Student: The target is a GntR family transcriptional regulator from Actinomycetes: MSLPEQLEEEIVLGLRFPRERLVEDELMRAFSAKRHVVRSALQELESRGLVERKPNVGAFVKAYTAKEVRDLYAVRELLEVHCARLIAVPVPAERLDELVEIQRRHDAGVETGQLHEVMKANTAFHRTLFGLSDNTVLVDAIQRHAQMAHAIRSVTVTSPEYLARSRNEHWAMIEALRAGDPETLAETCREHLLPSRDAYLNRLTAP

The starting antibody Fv, numbered sequentially along each chain, is: VH: EVQLQESGPSLVKPSQTLSLTCSVTGDSITRRAWSWIRKFPGNKLEYMGYIGSKGYTNYHPSLKSRISITRDTSKNQHYLQLSSVTTEDTATYYCANISEDYWGEGTLVTVSA VL: DIVLTQSPATLSVTPGDSVSLSCRASQSIDYTLHWYQQKSHESPRLLIKYSSMLASGIPSRFSGSGSGTDFTLSINSVETEDFGMYFCQQRGSPPWTFGGGTKLEIK

Computed backbone of the complex, before any changes:
């Protein structure tokens, strides 16, 4: 994995906390990397909304305000719920089988605590699910906003309870597709956004 | 509040067609998938089939030659028809949306000469 | 068709006992196993969805576990209102099927 990928994974998995200072010399030692590689990684992560650079102060793990979280998730809801309603039913069996196979990898990751595999399978699941709409522009827009939410999802990604709920919600989405019921799929997609949003917002109001 | 109510004859003669109506209030039938489930004497449950939010139907293979699930969106009703019934079709028939756990009260249909 | 085998067929208990009901699938159904309760003269009521997720309004004394082929419904400290029939249902492979049921009755 490249340095920006490794650092992103640490942020998403909650190993680096919001507002944590990202000191270049410490990153150079931790990743056995030269300064220009570290700086390039921080710039890349800043462009993806995971890092915030403050002039003359340094680089920090991005922290979202309550308003920014609500605004981002309002856009995610708008796009993802609409996309779910556009999916033509019945879904061809081979496309549904592909989604099931991805979800079985997600199941395995949740069961064994392999969080890297959980995150990889989760990304593939949602891209394949919304890909059933056959609207690549919409799928790309959904993916972009989901990537912005990675740091927000970090508060739930290590919780076995939230991982099990996420697994169950993925199976509920598959069941809705099998039932030919895009409205139930859309409602499930809306509910699927809530755990990470609410967990992050609750941490902002905790003493 | 979503409510479902089954209606139709309680007695049907062998070889006739069993016809039941499910009336739905509190939600549009075009928003969800709607199922028929039956419970035989002896407490065995059978999932018969469904009609999806866009009208696609899916039936239990053992019933496929005899079953029809249809709907009338203007009346907010969906219907079960089961042809060529025998005494083995005696059961309590439920309409349901199993995703949200909405069930009718059920209606006993006896198939007897 | 996927066959769901529930055991025991009947379970006689005293209020306050803790019990476990078994459902075994003839082939893997992943996590798509759901549990229903049906009391006399009532419609079925969803208790547990997706093996372990408690349905809305269901008391926390109910819980579910398992994946693949072996699933368990547990009731911690049975109350008098819990007596009745319990069914598992799979939605992993059409046609969707129910188990034969377990009757929970007062000893």
């Amino acid at each position: 994995m490249s340095l920006p990928e490794q650092l992103e994974e640490e942020i998403v998995l909650g190993l680096r906390f919001p507002r944590e200072r990202l000191v270049e010399d410490e990153l150079m030692r931790a990743f056995s990397a030269k300064r220009h590689v570290v700086r390039s990684a921080l710039q890349e992560l800043e462009s993806r909304g995971l890092v915030e650079r403050k002039p003359n102060v340094g680089a920090f793990v991005k922290a979202y305000t309550a308003k920014e979280v609500r605004d981002l998730y309002a856009v995610r809801e708008l796009l993802e719920v609409h996309c779910a309603r556009l999916i033509a039913v019945p879904v061809p069996a081979e496309r549904l089988d592909e989604l099931v196979e991805i979800q079985r990898r997600h199941d395995a990751g949740v069961e064994t605590g392999q969080l890297h595999e959980v995150m990889k399978a989760n990304t593939a699941f949602h891209r394949t699910l919304f890909g059933l709409s056959d609207n690549t522009v919409l799928v790309d827009a959904i993916q972009r906003h989901a990537q912005m939410a990675h740091a927000i999802r970090s508060v739930t990604v290590t919780s076995p309870e939230y991982l099990a709920r996420s697994r169950n919600e993925h199976w509920a989405m598959i069941e809705a597709l099998r039932a030919g019921d895009p409205e139930t799929l859309a409602e499930t997609c809306r509910e699927h956004l809530l755990p990470s949003r609410d967990a992050y917002l609750n941490r902002l109001t905790a003493p | 509040e979503v409510q479902l109510q089954e209606s139709g004859p309680s007695l049907v003669k062998p070889s006739q067609t069993l016809s039941l109506t499910c009336s739905v209030t509190g939600d549009s039938i075009t928003r969800r998938a709607w199922s028929w489930i039956r419970k035989f004497p002896g407490n065995k449950l059978e999932y018969m089939g469904y009609i999806g939010s866009k009208g696609y139907t899916n039936y239990h293979p053992s019933l496929k030659s005899r079953i029809s699930i249809t709907r009338d969106t203007s009346k907010n009703q969906h219907y079960l028809q089961l042809s060529s019934v025998t005494t083995e079709d005696t059961a309590t028939y439920y309409c349901a949306n199993i995703s949200e756990d909405y069930w009718g009260e059920g209606t006993l249909v006896t198939v007897s000469a | 068709d996927i066959v769901l085998t529930q055991s025991p067929a009947t379970l006689s208990v005293t209020p306050g006992d803790s019990v476990s009901l078994s459902c075994r699938a003839s082939q893997s159904i992943d996590y798509t196993l759901h549990w229903y309760q049906q009391k006399s003269h009532e419609s079925p009521r969803l208790l547990i969805k997706y093996s372990s997720m408690l349905a809305s309004g269901i008391p926390s004394r109910f819980s579910g576990s398992g994946s693949g082929t072996d699933f368990t419904l547990s009731i911690n400290s049975v109350e008098t209102e819990d007596f009745g029939m319990y069914f598992c249902q799979q939605r992993g492979s059409p046609p969707w099927t129910f188990g034969g049921g377990t009757k929970l009755e007062i000893k």

Where is the site?

Tutor: On a mostly helical surface around W171 and E175, extending to a loop at D181. Residues without a chain label are the target's. Every structure and outcome here comes from a computed prediction of the interface, not a measurement.

Student: Would heavy-chain K54R and Y56L with light-chain S52R mature affinity?

Tutor: No, predicted affinity erodes sharply, so the start remains the working design. Heavy-chain R54 gains a hydrogen bond to R85's backbone, but the leucine loses the tyrosine's packing against P90. Light-chain R52 pairs with E111 yet sits near R167, which may repel it.

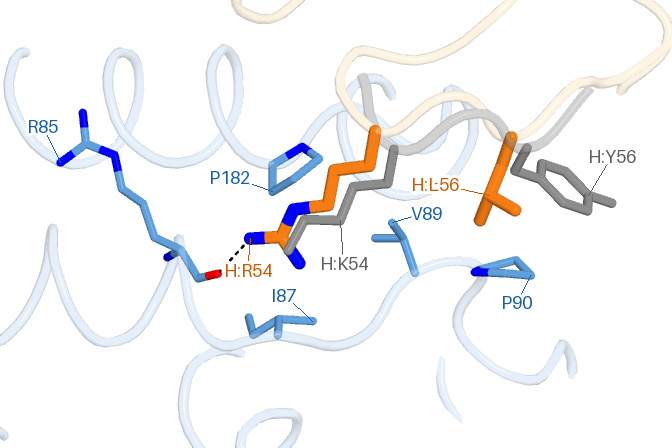
Heavy-chain K54R and Y56L near R85, P90 and P182, with old side chains gray, new ones orange and target residues blue. Throughout, dashed lines are the polar contacts of just the one model drawn; the text goes by what most predictions agree on, which may be fewer bonds.

Student: Are heavy-chain R32D and A33F favourable or unfavourable?

Tutor: Strongly unfavourable in the prediction. The alanine lay against D181, hydrogen-bonding through its backbone. The variant cannot be placed reliably, so crowding by phenylalanine, or repulsion between aspartate and this acidic patch, is only a guess.

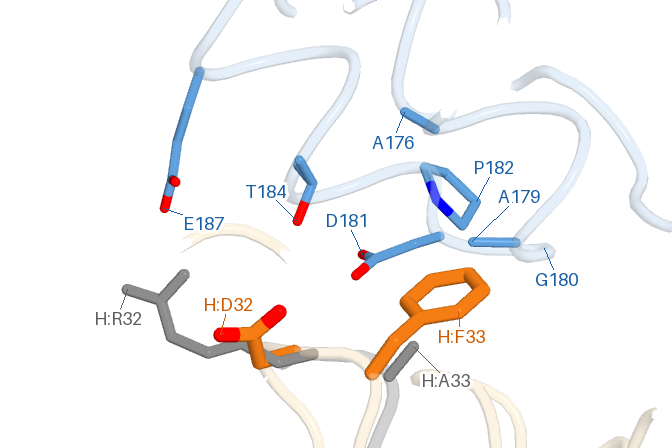
Heavy-chain R32D and A33F, overlaid on the earlier pose near D181, T184 and E187.

Student: How would heavy-chain K54R and E100R fare?

Tutor: Likely better, and this becomes the working design. Heavy-chain R54 bonds to R85's backbone and rests on P182, both of which lysine only grazed. The other swap puts a positive charge in place of a negative one near E187 and E191, plausibly helpful despite scant contact. Neither swap is tested alone.

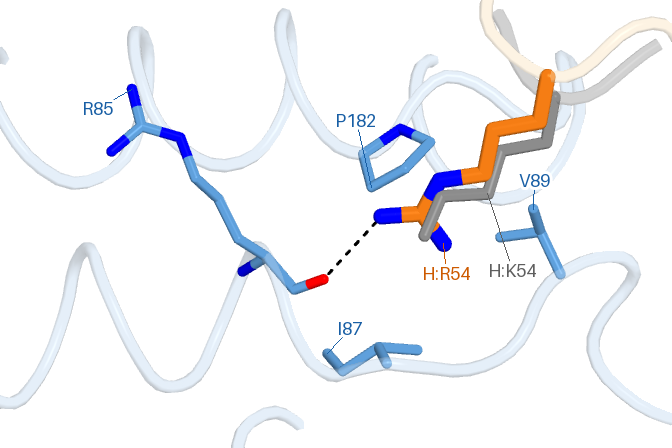
Heavy-chain K54R beside R85 and P182.

Student: Would heavy-chain S53A with light-chain D30L be an upgrade?

Tutor: No, a predicted downgrade. The alanine gains a backbone hydrogen bond with G180 and contact with P182, but leucine cannot keep the aspartate's salt bridge to R104. Light-chain H34 also loses its bond to E175. Those losses may outweigh the gains.

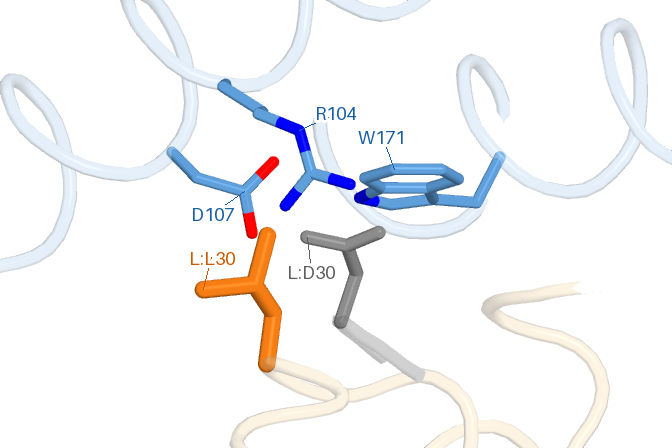
Light-chain D30L beside R104, D107 and W171.

Student: Are heavy-chain R32K and A33L expected to increase affinity?

Tutor: No real change is expected, so neither is kept. Lysine drops the salt bridge that arginine makes to E187 in the working design, while leucine lies against D181 as alanine did.

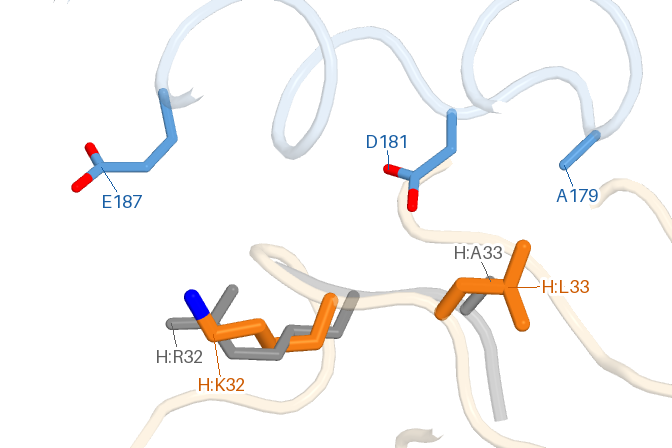
Heavy-chain R32K and A33L near A179, D181 and E187.

Student: Would heavy-chain G52N and S99F with light-chain S52D count as affinity maturation?

Tutor: Yes, predicted affinity improves, and all three join the working design. The asparagine reaches G180, where glycine made no lasting contact. The phenylalanine spreads over E175, A179 and T184, far more than serine covered. The aspartate forms a salt bridge with R167 and a hydrogen bond with N168. An acid seems to suit that spot better than the earlier arginine, though the credit cannot be divided.

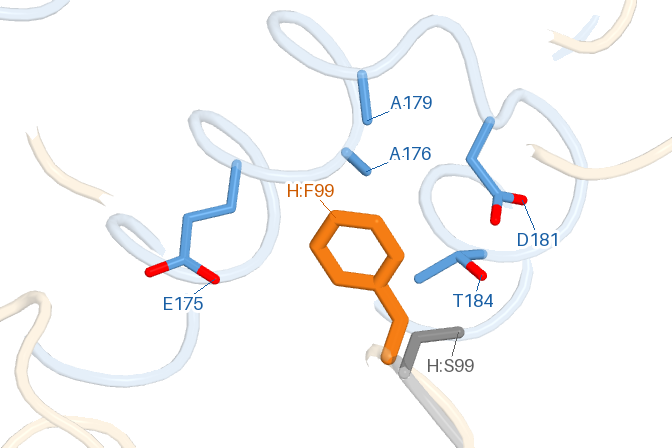
Heavy-chain S99F among E175, A179 and T184.

Student: Is heavy-chain N97R with light-chain T32K favourable for binding?

Tutor: It is modelled as very unfavourable. Heavy-chain position 97 makes no stable contact either way, and lysine touches W171 as threonine did. However, the antibody shifts: light-chain H34 loses its bond to E175, and light-chain D30 its packing against R104. The longer, charged side chains may be hard to accommodate.

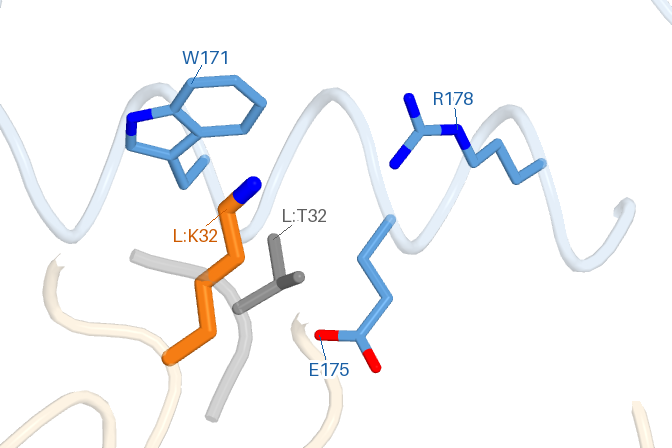
Light-chain T32K near W171, E175 and R178.

Student: How would a design carrying heavy-chain Y56H and R100P compare?

Tutor: It is predicted to fare far worse. The tyrosine only brushed V89, so histidine gives up little contact. Proline, though, removes a salt bridge to E187 and may distort the loop. Heavy-chain R32 also lets go of E187, heavy-chain A33 loses its bond to D181, and heavy-chain F99 leaves E175.

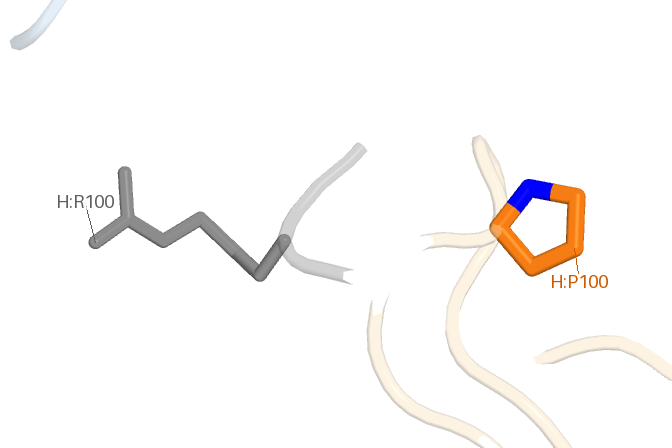
Heavy-chain R100P, with the earlier binder overlaid on the new pose and no target residue close enough to draw.

Student: Suppose we swap in heavy-chain R31M and A33K with light-chain Y31V. An upgrade?

Tutor: No, a large predicted downgrade. Valine still meets R167 and W171 but lacks the tyrosine's reach to D107 and hydrogen bond to E111. The lysine loses the backbone bond to D181, and the methionine, like the arginine before it, hardly engages. The pose also shifts, making blame hard to assign.

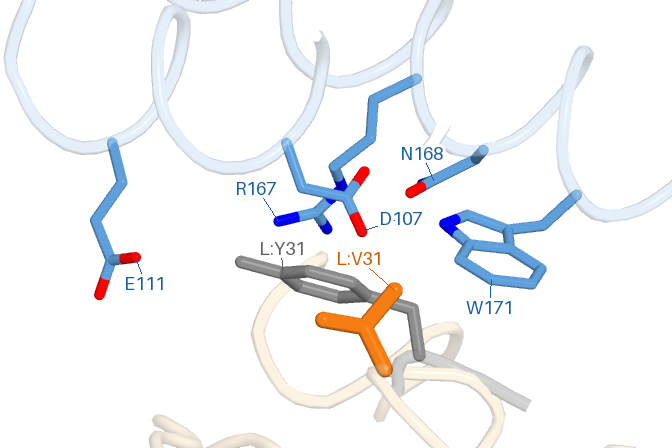
Light-chain Y31V near D107, E111, R167 and W171.

Student: Should heavy-chain R32N with light-chain D30S raise affinity?

Tutor: No, a decrease is expected. The swaps remove salt bridges to E187 and R104, respectively. Since the design with heavy-chain R32K lost the former without apparent cost, R104 looks like the more important partner.

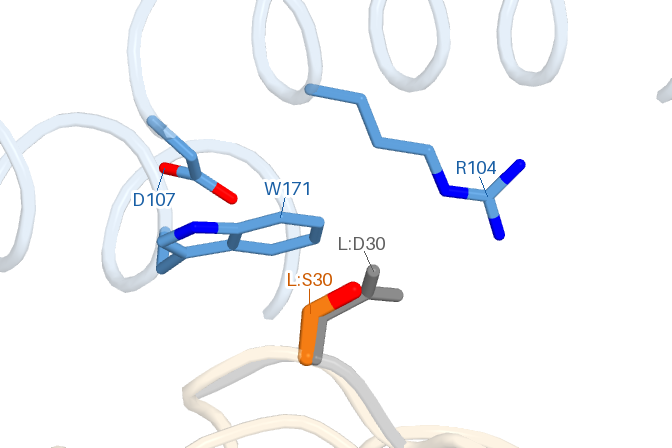
Light-chain D30S beside R104, D107 and W171.

Student: Would heavy-chain R32N and A33L mature affinity?

Tutor: No, computed affinity stays flat, and the working design stands. The asparagine again forfeits the bridge to E187, while leucine keeps the backbone bond to D181 and adds packing there. Heavy-chain N52 gains contacts with A179 and D181, perhaps compensating.

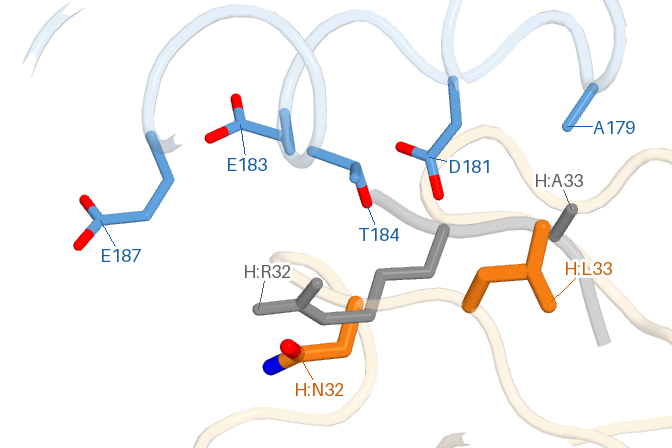
Heavy-chain R32N and A33L near D181, T184 and E187.

Student: Is heavy-chain A33L with light-chain M53Q favourable or unfavourable?

Tutor: Favourable by prediction, and both enter the working design. Glutamine's amide hydrogen-bonds to N168, which methionine merely leaned on. The leucine trades a backbone bond for packing against D181, while heavy-chain N52 and S53 gain bonds to A179's backbone and D181, respectively. Earlier designs with this leucine were neutral, which hints at the glutamine without isolating it.

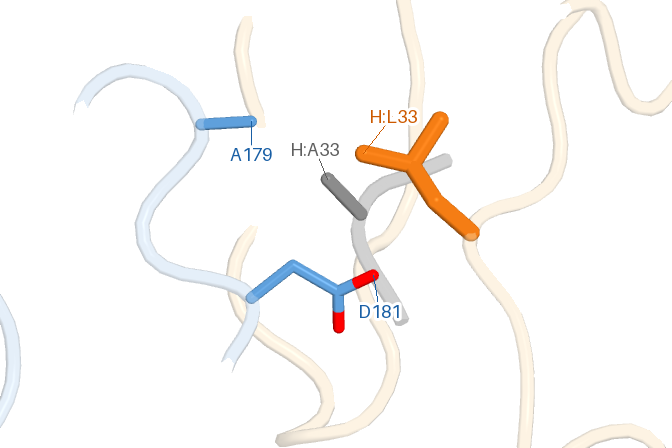
Heavy-chain A33L beside A179 and D181.

Student: How would the binder fare with heavy-chain T30I and S53M?

Tutor: Likely worse than the working design. Methionine lies against P182 and E183 but gives up serine's hydrogen bonds to D181, and neighbouring heavy-chain N52 and R54 lose bonds to the target's backbone. The isoleucine loses only a faint contact with E183, so the disturbed network is the likelier cause.

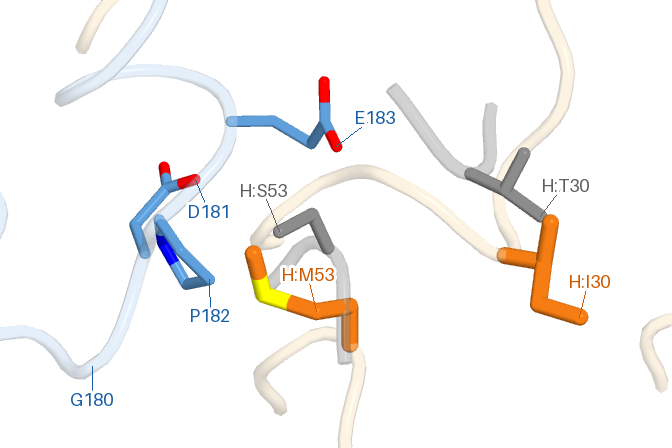
Heavy-chain T30I and S53M near D181, P182 and E183.

Student: Would heavy-chain R31Y with light-chain Y50I upgrade binding?

Tutor: No, the prediction is more of a wash, and neither is kept. The new tyrosine settles against E183. The isoleucine retains packing with N168, W171 and A172 and bonds to N168 through its backbone, but loses E175. Light-chain Q53 also loses its bond to N168, so gains and losses may cancel.

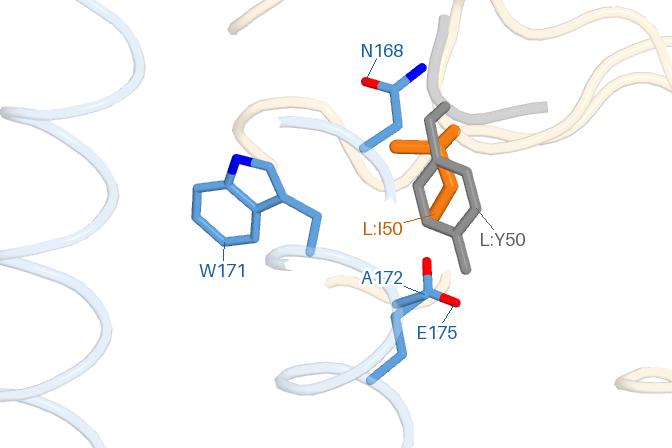
Light-chain Y50I among N168, W171, A172 and E175.

Student: Are light-chain D30P, T32P and R91K expected to increase affinity?

Tutor: No, it is expected to fall. Lysine preserves the salt bridge to E175, but light-chain P30 cannot form one with R104, and light-chain P32 keeps W171 while losing E175. Between them, light-chain Y31 loses contacts with D107, E111 and R167, possibly because the prolines reshape its loop.

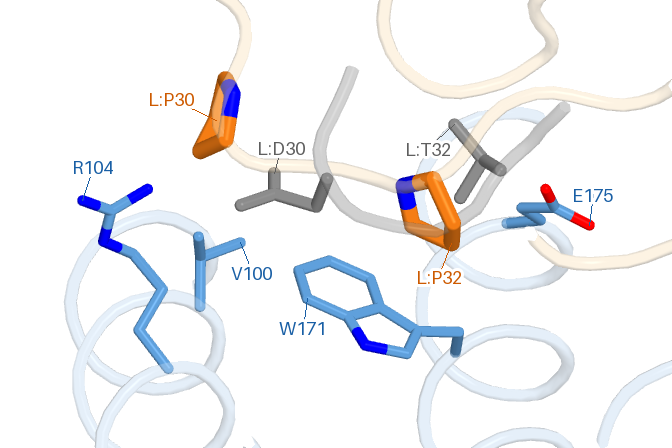
Light-chain D30P and T32P near V100, R104, W171 and E175.

Student: Which design is best overall?

Tutor: The one carrying heavy-chain A33L, G52N, K54R, S99F and E100R with light-chain S52D and M53Q. It is predicted to bind far better than the start, with a confidently modelled interface: VH: EVQLQESGPSLVKPSQTLSLTCSVTGDSITRRLWSWIRKFPGNKLEYMGYINSRGYTNYHPSLKSRISITRDTSKNQHYLQLSSVTTEDTATYYCANIFRDYWGEGTLVTVSA VL: DIVLTQSPATLSVTPGDSVSLSCRASQSIDYTLHWYQQKSHESPRLLIKYSDQLASGIPSRFSGSGSGTDFTLSINSVETEDFGMYFCQQRGSPPWTFGGGTKLEIK

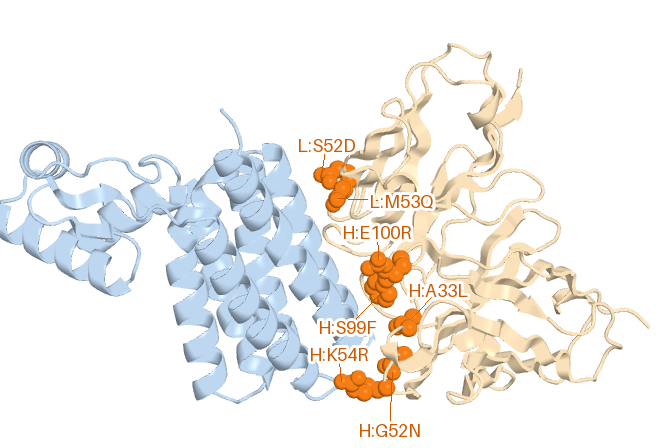
The final complex, with the target pale blue, the binder pale orange and side chains differing from the start as orange spheres.

Student: What does this target want from a binder?

Tutor: The predictions favour aromatic packing bordered by matched charges, though grouped swaps make each position's role an inference. Light-chain Y31 and Y50 cover W171, and light-chain H34 and R91 hold E175. Acids at light-chain positions 30 and 52 meet R104 and R167, while an amide at light-chain position 53 suits N168.

Across the site, they favour compact polar residues at heavy-chain positions 52 and 53 for the D181 loop, with heavy-chain L33 and F99 supplying nonpolar packing. Heavy-chain R54 reaches R85's backbone and E183, and heavy-chain R100 pairs with E187 and E191. The salt bridge from heavy-chain R32 appears dispensable.

They disfavour designs that remove the acid at light-chain D30, shrink light-chain Y31, put prolines into the contacting loops, or place a positive charge beside R167.